Redesigning a minibinder against an HPr family phosphocarrier protein

The target is an HPr family phosphocarrier protein from a Deltaproteobacteria bacterium.

Target sequence: MATLTKSLIIRNPRGLHVRAATVLANALKPFDAEVTITLGEQSANAKSVMHLLLLTAGQGAEVEVSAVGPQAPEAMDAVSDVITDGFGESG

Starting binder sequence: SSSSSEELLNLVLSEEMAEELKDIVEQIAKEYGTKEEVEDVASGKLEIIIKQLGEEFDDEEKEEVKEYLFKKMEKYIEEVQ

The two are predicted to dock like this:
Amino acid sequence: MATLTKSLIIRNPRGLHVRAATVLANALKPFDAEVTITLGEQSANAKSVMHLLLLTAGQGAEVEVSAVGPQAPEAMDAVSDVITDGFGESG
Amino acid sequence: SSSSSEELLNLVLSEEMAEELKDIVEQIAKEYGTKEEVEDVASGKLEIIIKQLGEEFDDEEKEEVKEYLFKKMEKYIEEVQ
Repeated sequence: MATLTKSLIIRNPRGLHVRAATVLANALKPFDAEVTITLGEQSANAKSVMHLLLLTAGQGAEVEVSAVGPQAPEAMDAVSDVITDGFGESG
Repeated sequence: SSSSSEELLNLVLSEEMAEELKDIVEQIAKEYGTKEEVEDVASGKLEIIIKQLGEEFDDEEKEEVKEYLFKKMEKYIEEVQ
């Protein structure tokens, strides 16, 4: 199993707040992969809303996403789509 | 228009969120040696979480969430001693 990694920028004005974290965690739960999001020295299990909130990742934050497991490619695609879409936030 | 804070409240008070908090406490307990250290670090992290949740909840909902989560945290700290 290879670890996939990618750097992404948080785009939405509110950043990785509770609604965004819920969207992301729910999107990743179907995949058989461990997904970790890192901001600086802090890392979070991307399937856990509380761990994501602890990152306090605001707009413009550069995060590293890593995925490992049988469905790591699918999970990486999903997390990339959610983050680049700004967690689906539009007015 | 505001979406349902009721849905978020149900999520936060769920067993799934309690399990996430348990995992956080267990990780803290692996890193810190004393109950006092674990309590201090866990309380600080939970205050960060509650502050962010408060942006979605009114004062009554925020107090309900705070009471629930701190009670769960205290329970999980005792379980790792």

All structures and binding changes described here are computed predictions, not experimental observations.

The first round made I24M and E56W in the starting binder, and the variant was predicted to bind far worse. In the binder's second helix, Ile24 had rested against the target's Met50 and His51, whereas methionine found no lasting contact. In the third helix, Glu56 had formed salt bridges with the target's Arg14 and Arg19, while tryptophan only lay against the target's His17. Losing either the hydrophobic fit or the charge pairing could have contributed, and the starting design was kept.

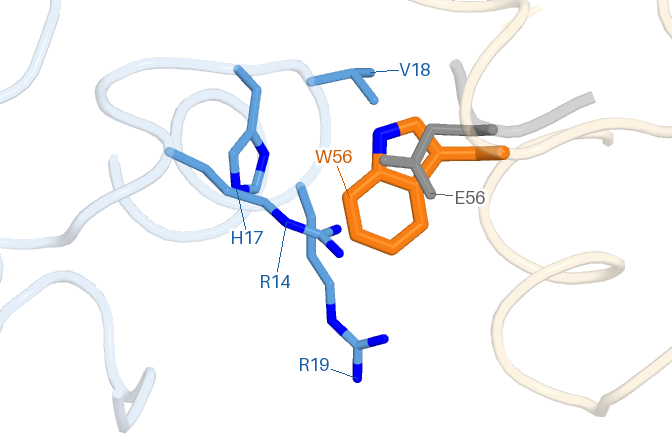
E56W near the target's Arg14, His17, Val18 and Arg19, with the old side chain in gray, the new one in orange and target residues in blue. The close-ups each come from a single predicted structure, whose polar contacts are dashed; the discussion ignores those that don't recur across predictions.

With L11K and M17Q in the second round, predicted binding was essentially unchanged. Lysine gave up the contact between the binder's Leu11, in the first helix, and the target's Thr22. Glutamine at position 17 still touched the target's Val49 but no longer reached Met50. The binder's Leu13 also moved against that valine, perhaps compensating. Neither substitution was retained.

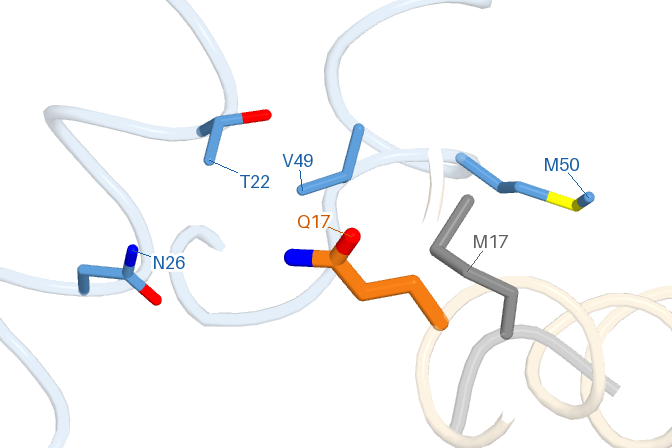
M17Q beside the target's Thr22, Asn26, Val49 and Met50.

S3V and K45R came next and left the modelled interaction about as strong as before. The binder's Val3 gained a hydrogen bond to the target's Arg19, but through its backbone, which any residue could supply. In the third helix, arginine lay against the target's Leu54 as the binder's Lys45 had, probably because both have a long aliphatic stem. The starting design remained the best so far.

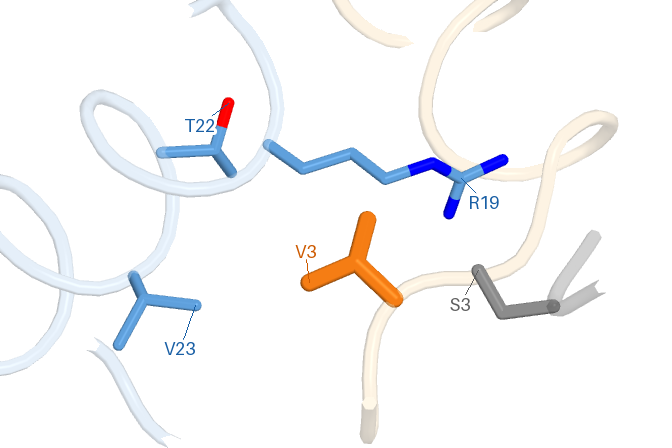
S3V near the target's Arg19, Thr22 and Val23, with the old binder laid onto the new pose.

The fourth round paired K45P with I49F, which was predicted to impair binding severely. The binder's Lys45 had touched the target's Leu54, and its Ile49 had nestled among the target's Met50, Leu53 and Leu54. The variant could not be placed reliably on the target, so its contacts are unknown. Proline may have disturbed the third helix, or phenylalanine may have been too bulky. Both were dropped.

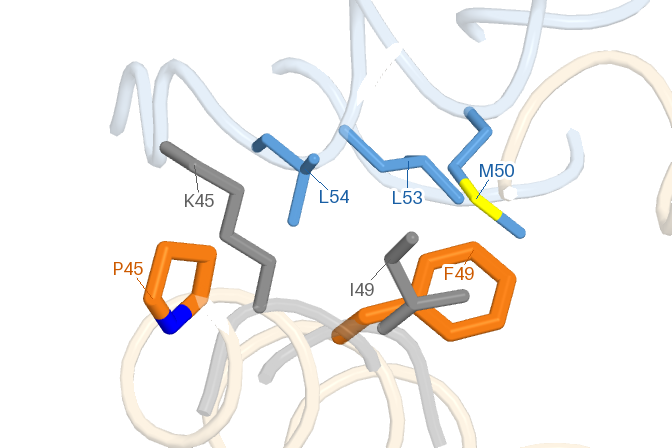
I49F and K45P with the target's Met50, Leu53 and Leu54.

After E7A and Y76F, predicted binding stayed about the same. These binder positions, in the first and fourth helices, had no persistent contact with the target before or after, so removing a charge and a hydroxyl group there probably mattered little. Neither was carried forward.

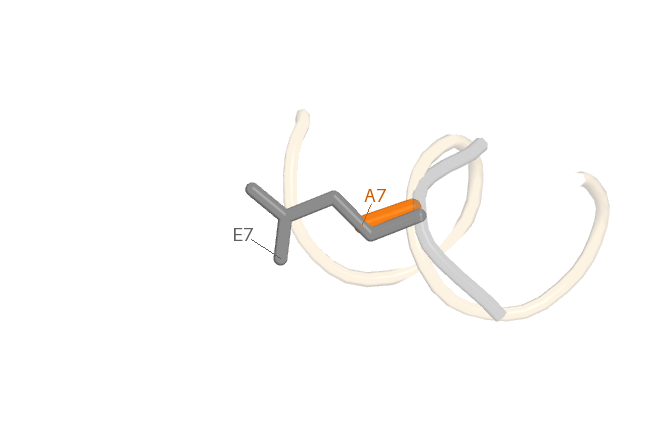
E7A, with no target residue close enough to be drawn.

Round six introduced E20Y and Q52V, and predicted binding was greatly reduced. The binder's Glu20, in the second helix, had hydrogen-bonded to the target's Ser48 and to the backbone of Val49 and Met50. Those target residues begin a helix, where exposed backbone NH groups suit a carboxylate. The binder's Gln52 had hydrogen-bonded to the backbone of the target's Leu53, which a valine side chain cannot do. No trustworthy arrangement emerged for the variant, and it was set aside.

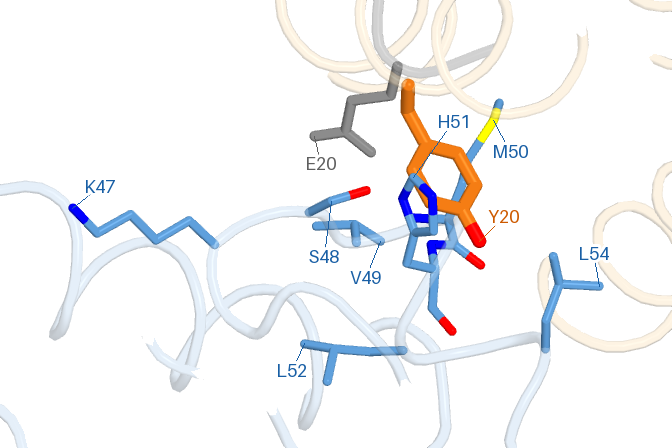
E20Y near the target's Ser48, Val49, Met50 and His51, with the variant laid onto the earlier design's pose.

The variant carrying E20Q and E56R was predicted to bind worse. The binder's Gln20 preserved the hydrogen bonds to the target's backbone but lost the one to its Ser48. At binder position 56, arginine put a positive charge beside the target's Arg14 and Arg19, presumably turning attraction into repulsion. The effects of the two lost acids could not be separated, and both glutamates stayed.

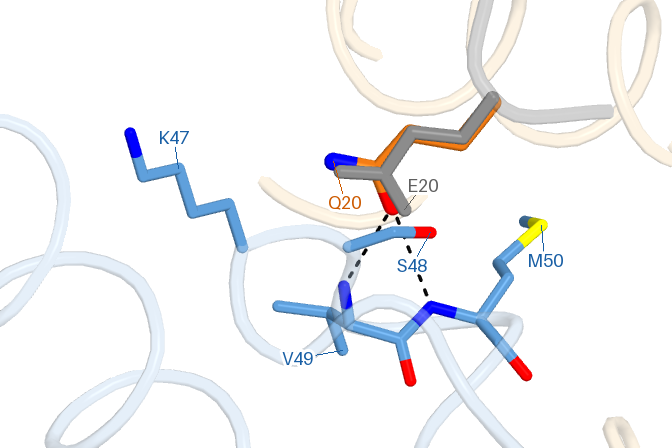
E20Q beside the target's Lys47, Ser48, Val49 and Met50.

In round eight, I49V and E56N made the modelled interaction weaker. Valine, one carbon smaller than the binder's Ile49, still reached the target's Leu54 but not Met50 or Leu53. The neutral Asn56 of the binder only grazed the target's Arg14, Val18 and Arg19. A looser hydrophobic fit and missing salt bridges were both plausible causes, and the pair was rejected.

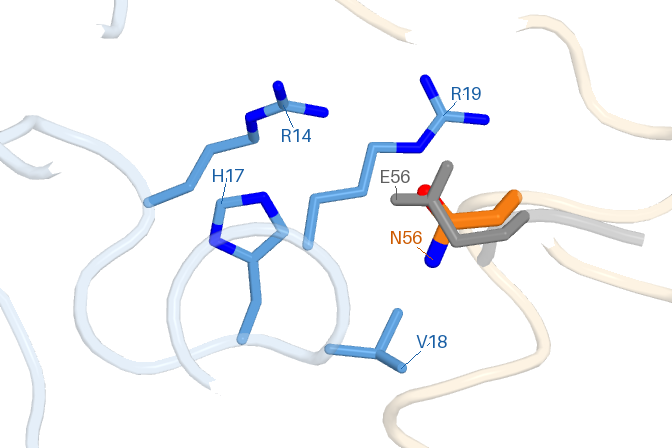
E56N with the target's Arg14, His17, Val18 and Arg19.

L8P and L69A followed, and together they were predicted to impair binding greatly. The binder's Leu8 had lain against the target's Val18 and Arg19, and its Leu69 had reached from the fourth helix to the target's Met50. Neither replacement held a contact, and the binder's Ile24 slid from the target's Met50 to Leu54. Besides the loss of hydrophobic surface, proline may have distorted the first helix. The leucines were kept.

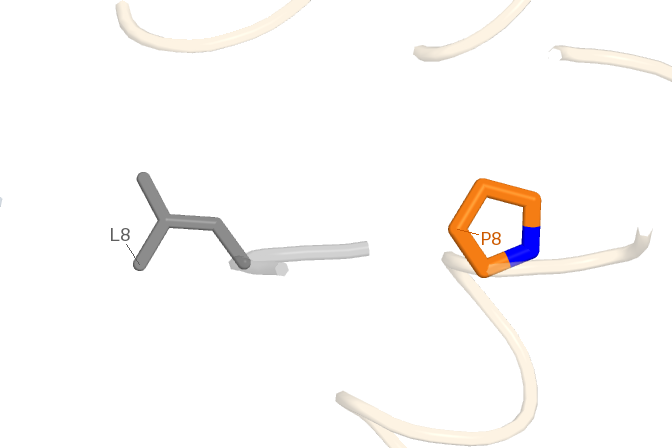
L8P, with the old binder laid onto the new pose and no target residue close enough to be drawn.

Round ten combined L11H with E20Y, and the design was predicted to bind much worse. The binder's Tyr20 abandoned the glutamate's hydrogen-bonding site, bonding instead to the backbone of the target's Ser43 and lying against His51 and Leu54. The binder's His11 met the target's Met50, where leucine had touched Thr22. These new partners suggested that the binder had slipped out of register, and the starting design still led.

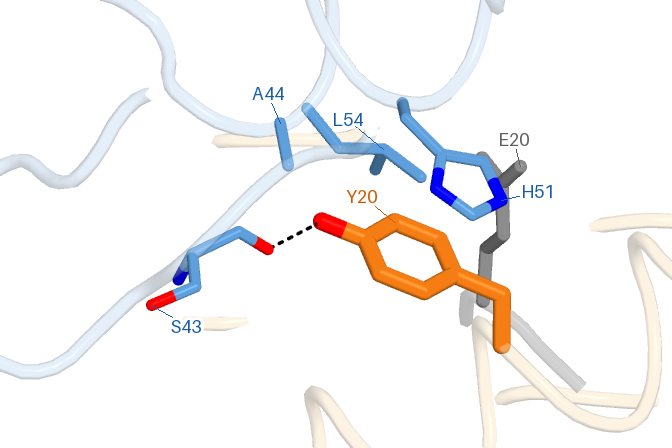
E20Y near the target's Ser43, Ala44, His51 and Leu54, with the old binder laid onto the new pose.

With S3E and L8D, predicted binding was reduced. Binder position 3 stayed clear of the target. The binder's Asp8 gained a salt bridge with the target's Arg19 but lost the leucine's contact with Val18, and the third helix gave up contacts with the target's Leu53. The new charge pair apparently did not repay these losses, so the variant was discarded.

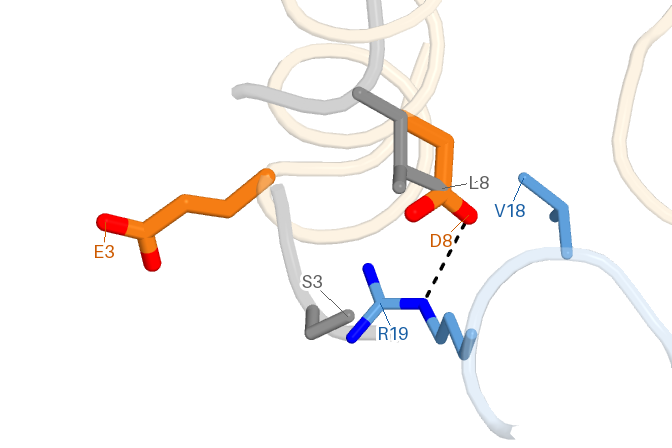
L8D and S3E with the target's Val18 and Arg19.

Round twelve tested Q27E and F57L, which were predicted to improve binding. The binder's Gln27, in the second helix, had hydrogen-bonded to the target's His51. Glutamate kept that bond and also settled against the histidine, for which a carboxylate is a good partner, especially if the ring is protonated. Binder position 57, in a loop, made no lasting target contact with either side chain, although an indirect effect could not be excluded. The binder's Leu11 loosened from the target's Thr22. Both substitutions were carried forward in the new best design so far.

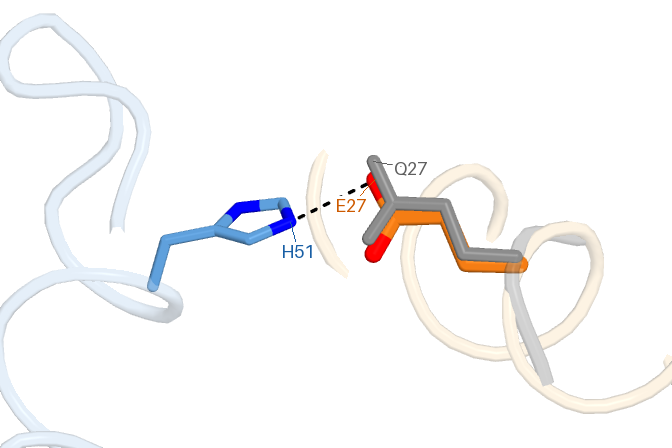
Q27E beside the target's His51.

On that new background, E16D and E27I weakened the modelled interaction. The binder's Glu16 had formed a salt bridge with the target's Lys29, which the shorter aspartate scarcely reached. The binder's Ile27 could not hydrogen-bond to the target's His51 and only brushed it. Reach may have mattered at one position and polarity at the other, and neither substitution was adopted.

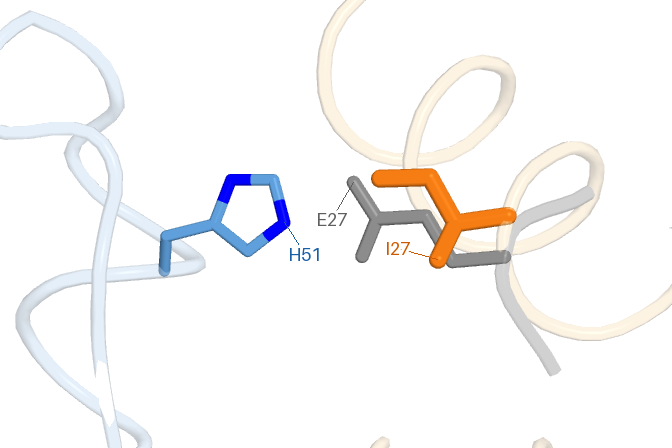
E27I beside the target's His51.

The design with L11T and I48R was predicted to bind worse than the best so far. Threonine lost the faint contact of the binder's Leu11 with the target's Thr22. In the third helix, the binder's Arg48 touched the target's Leu54 as isoleucine had, and added a hydrogen bond to its backbone. The contacts did not readily explain the decline, and the pair was dropped.

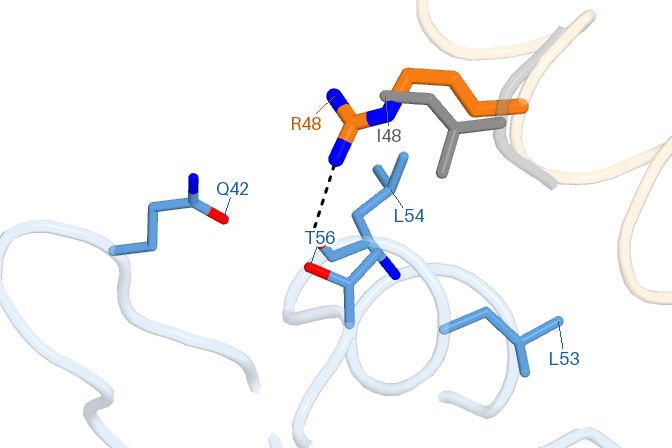
I48R near the target's Gln42, Leu53, Leu54 and Thr56.

In round fifteen, S4A and E19N left predicted binding practically unchanged. The binder's Ser4 had made a backbone hydrogen bond to the target's Arg19, which alanine merely skimmed, and binder position 19 had no stable partner either way. The bond near the binder's N-terminus therefore seemed dispensable. The best design so far stood.

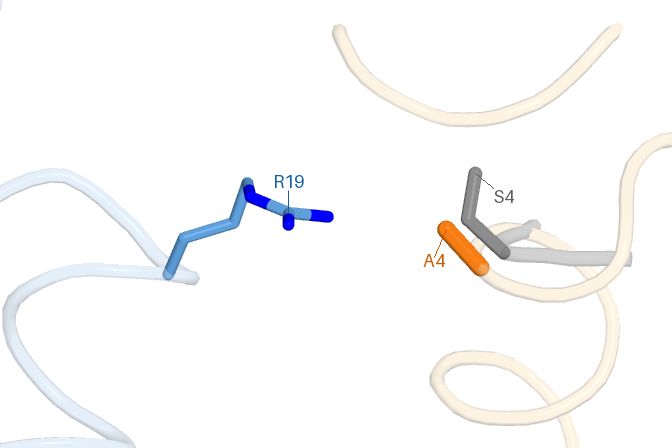
S4A next to the target's Arg19.

When S5W and I49Y were introduced, the modelled interaction became much weaker. Tryptophan lost the marginal contact of the binder's Ser5 with the target's Arg19. The binder's Tyr49 touched the target's Met50 and Leu53 but left Leu54, while the binder's Leu69 parted from the target's Met50. Together with the phenylalanine and valine variants, this suggested a space well fitted by isoleucine, although position 49 was never changed alone. Neither substitution was kept.

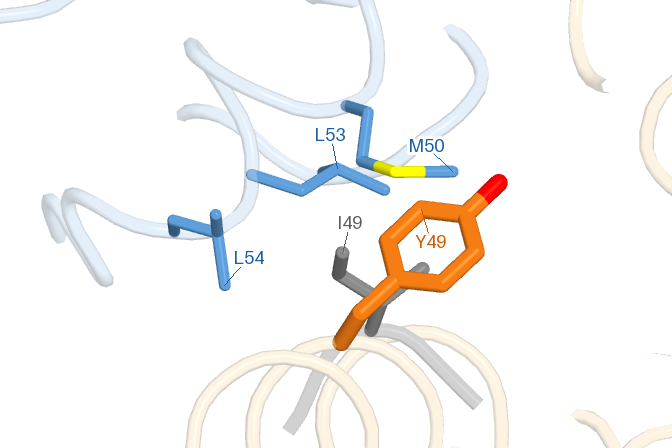
I49Y among the target's Met50, Leu53 and Leu54.

Round seventeen made E31K and E56D, and predicted binding was about the same. Binder position 31 made no regular contact with the target. The binder's Asp56 kept the salt bridge to the target's Arg14 but lost Arg19 and Val18, while the neighbouring Glu55 of the binder regained a bridge to that same Arg14. Preserving the negative charge may explain why the shorter side chain was tolerated. The pair was not adopted.

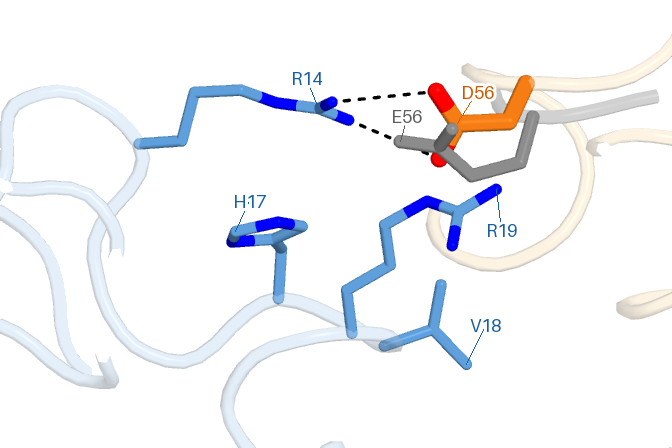
E56D with the target's Arg14, His17, Val18 and Arg19.

L11Q together with E20R was predicted to impair binding severely. The binder's Arg20 lost the glutamate's hydrogen bonds and lay against the target's His51, and its Gln11 met the target's Met50 instead of Thr22. The whole binder shifted, breaking the salt bridge between its Glu16 and the target's Lys29. Arginine cannot accept hydrogen bonds from backbone NH groups, so it probably could not hold the original register. The variant was rejected.

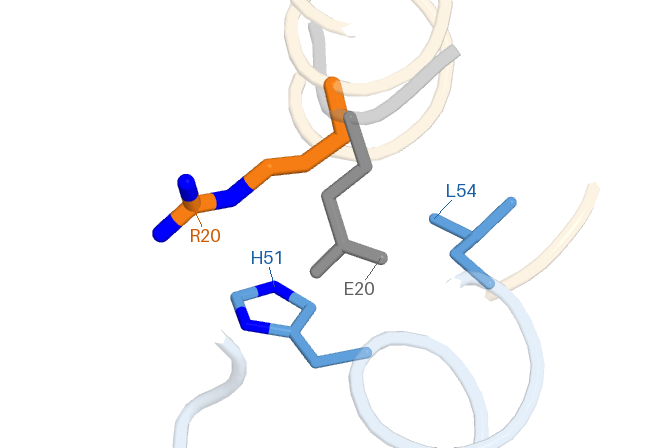
E20R near the target's His51 and Leu54, with the old binder laid onto the new pose.

Round nineteen combined E56D with E61H, and predicted binding was improved. The binder's Asp56 again paired with the target's Arg14, joined by the binder's Glu55, and gave up Arg19, but this time it stayed against the target's Val18. Binder position 61, in the fourth helix, had no lasting target contact before or after. Since E56D had made no clear difference alongside E31K, the gain could not be assigned to it alone, and the contacts explained little of it. Both substitutions were kept.

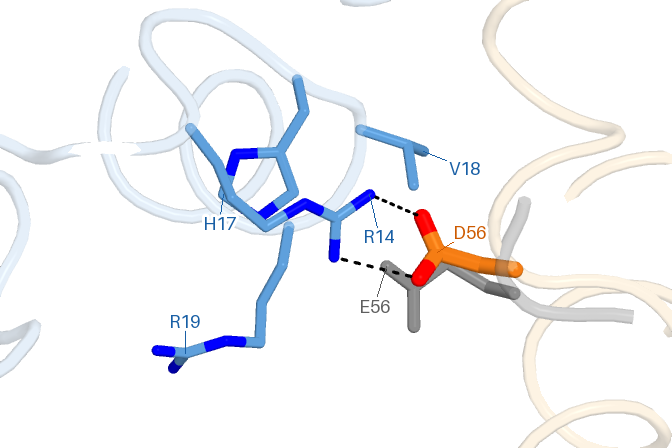
E56D beside the target's Arg14, His17, Val18 and Arg19.

That design was the best overall. It carried Q27E, E56D, F57L and E61H, its interface was modelled with confidence, and it was predicted to bind far better than the starting binder.

Final binder sequence: SSSSSEELLNLVLSEEMAEELKDIVEEIAKEYGTKEEVEDVASGKLEIIIKQLGEDLDDEHKEEVKEYLFKKMEKYIEEVQ

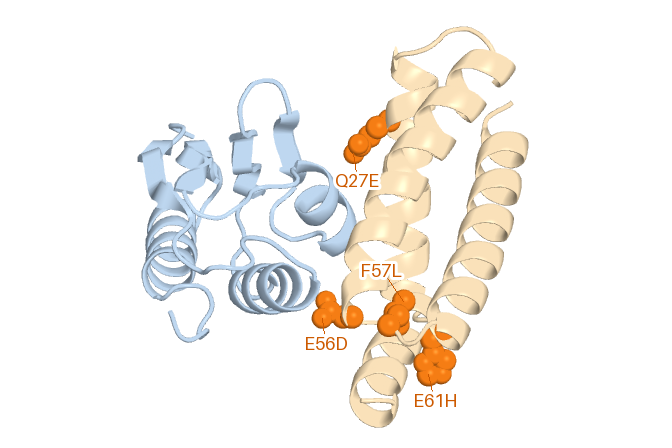
The final complex, with the target in pale blue, the binder in pale orange and the side chains that differ from the start as orange spheres.

Because substitutions came in pairs, the preferences of single positions are inferences. The predictions favor a binder that covers the target's hydrophobic patch of Val49, Met50, Leu53 and Leu54 with aliphatic side chains. The binder's Leu21, Ile24, Ile48, Ile49 and Leu69 supplied much of that cover, helped by Met17 and the stem of Lys45, while its Leu8 and Leu53 met the target's Val18. Binder positions 11, 17 and 45 tolerated some polar replacements.

Around this patch, the predictions favor acidic binder residues: Glu20 at the target's Ser48 and the adjoining helix backbone, Glu16 reaching the target's Lys29, Glu27 against the target's His51, and Glu55 with an aspartate or glutamate at 56 facing the target's Arg14. The binder's Gln52 added a hydrogen bond to the backbone of the target's Leu53.

The predictions argue against replacing the binder's Glu20, especially with tyrosine or arginine, and against removing or reversing the charge at position 56. They also disfavor aromatic or smaller residues at position 49, proline within the contacting helices, and trading a hydrophobic contact for a new salt bridge at position 8.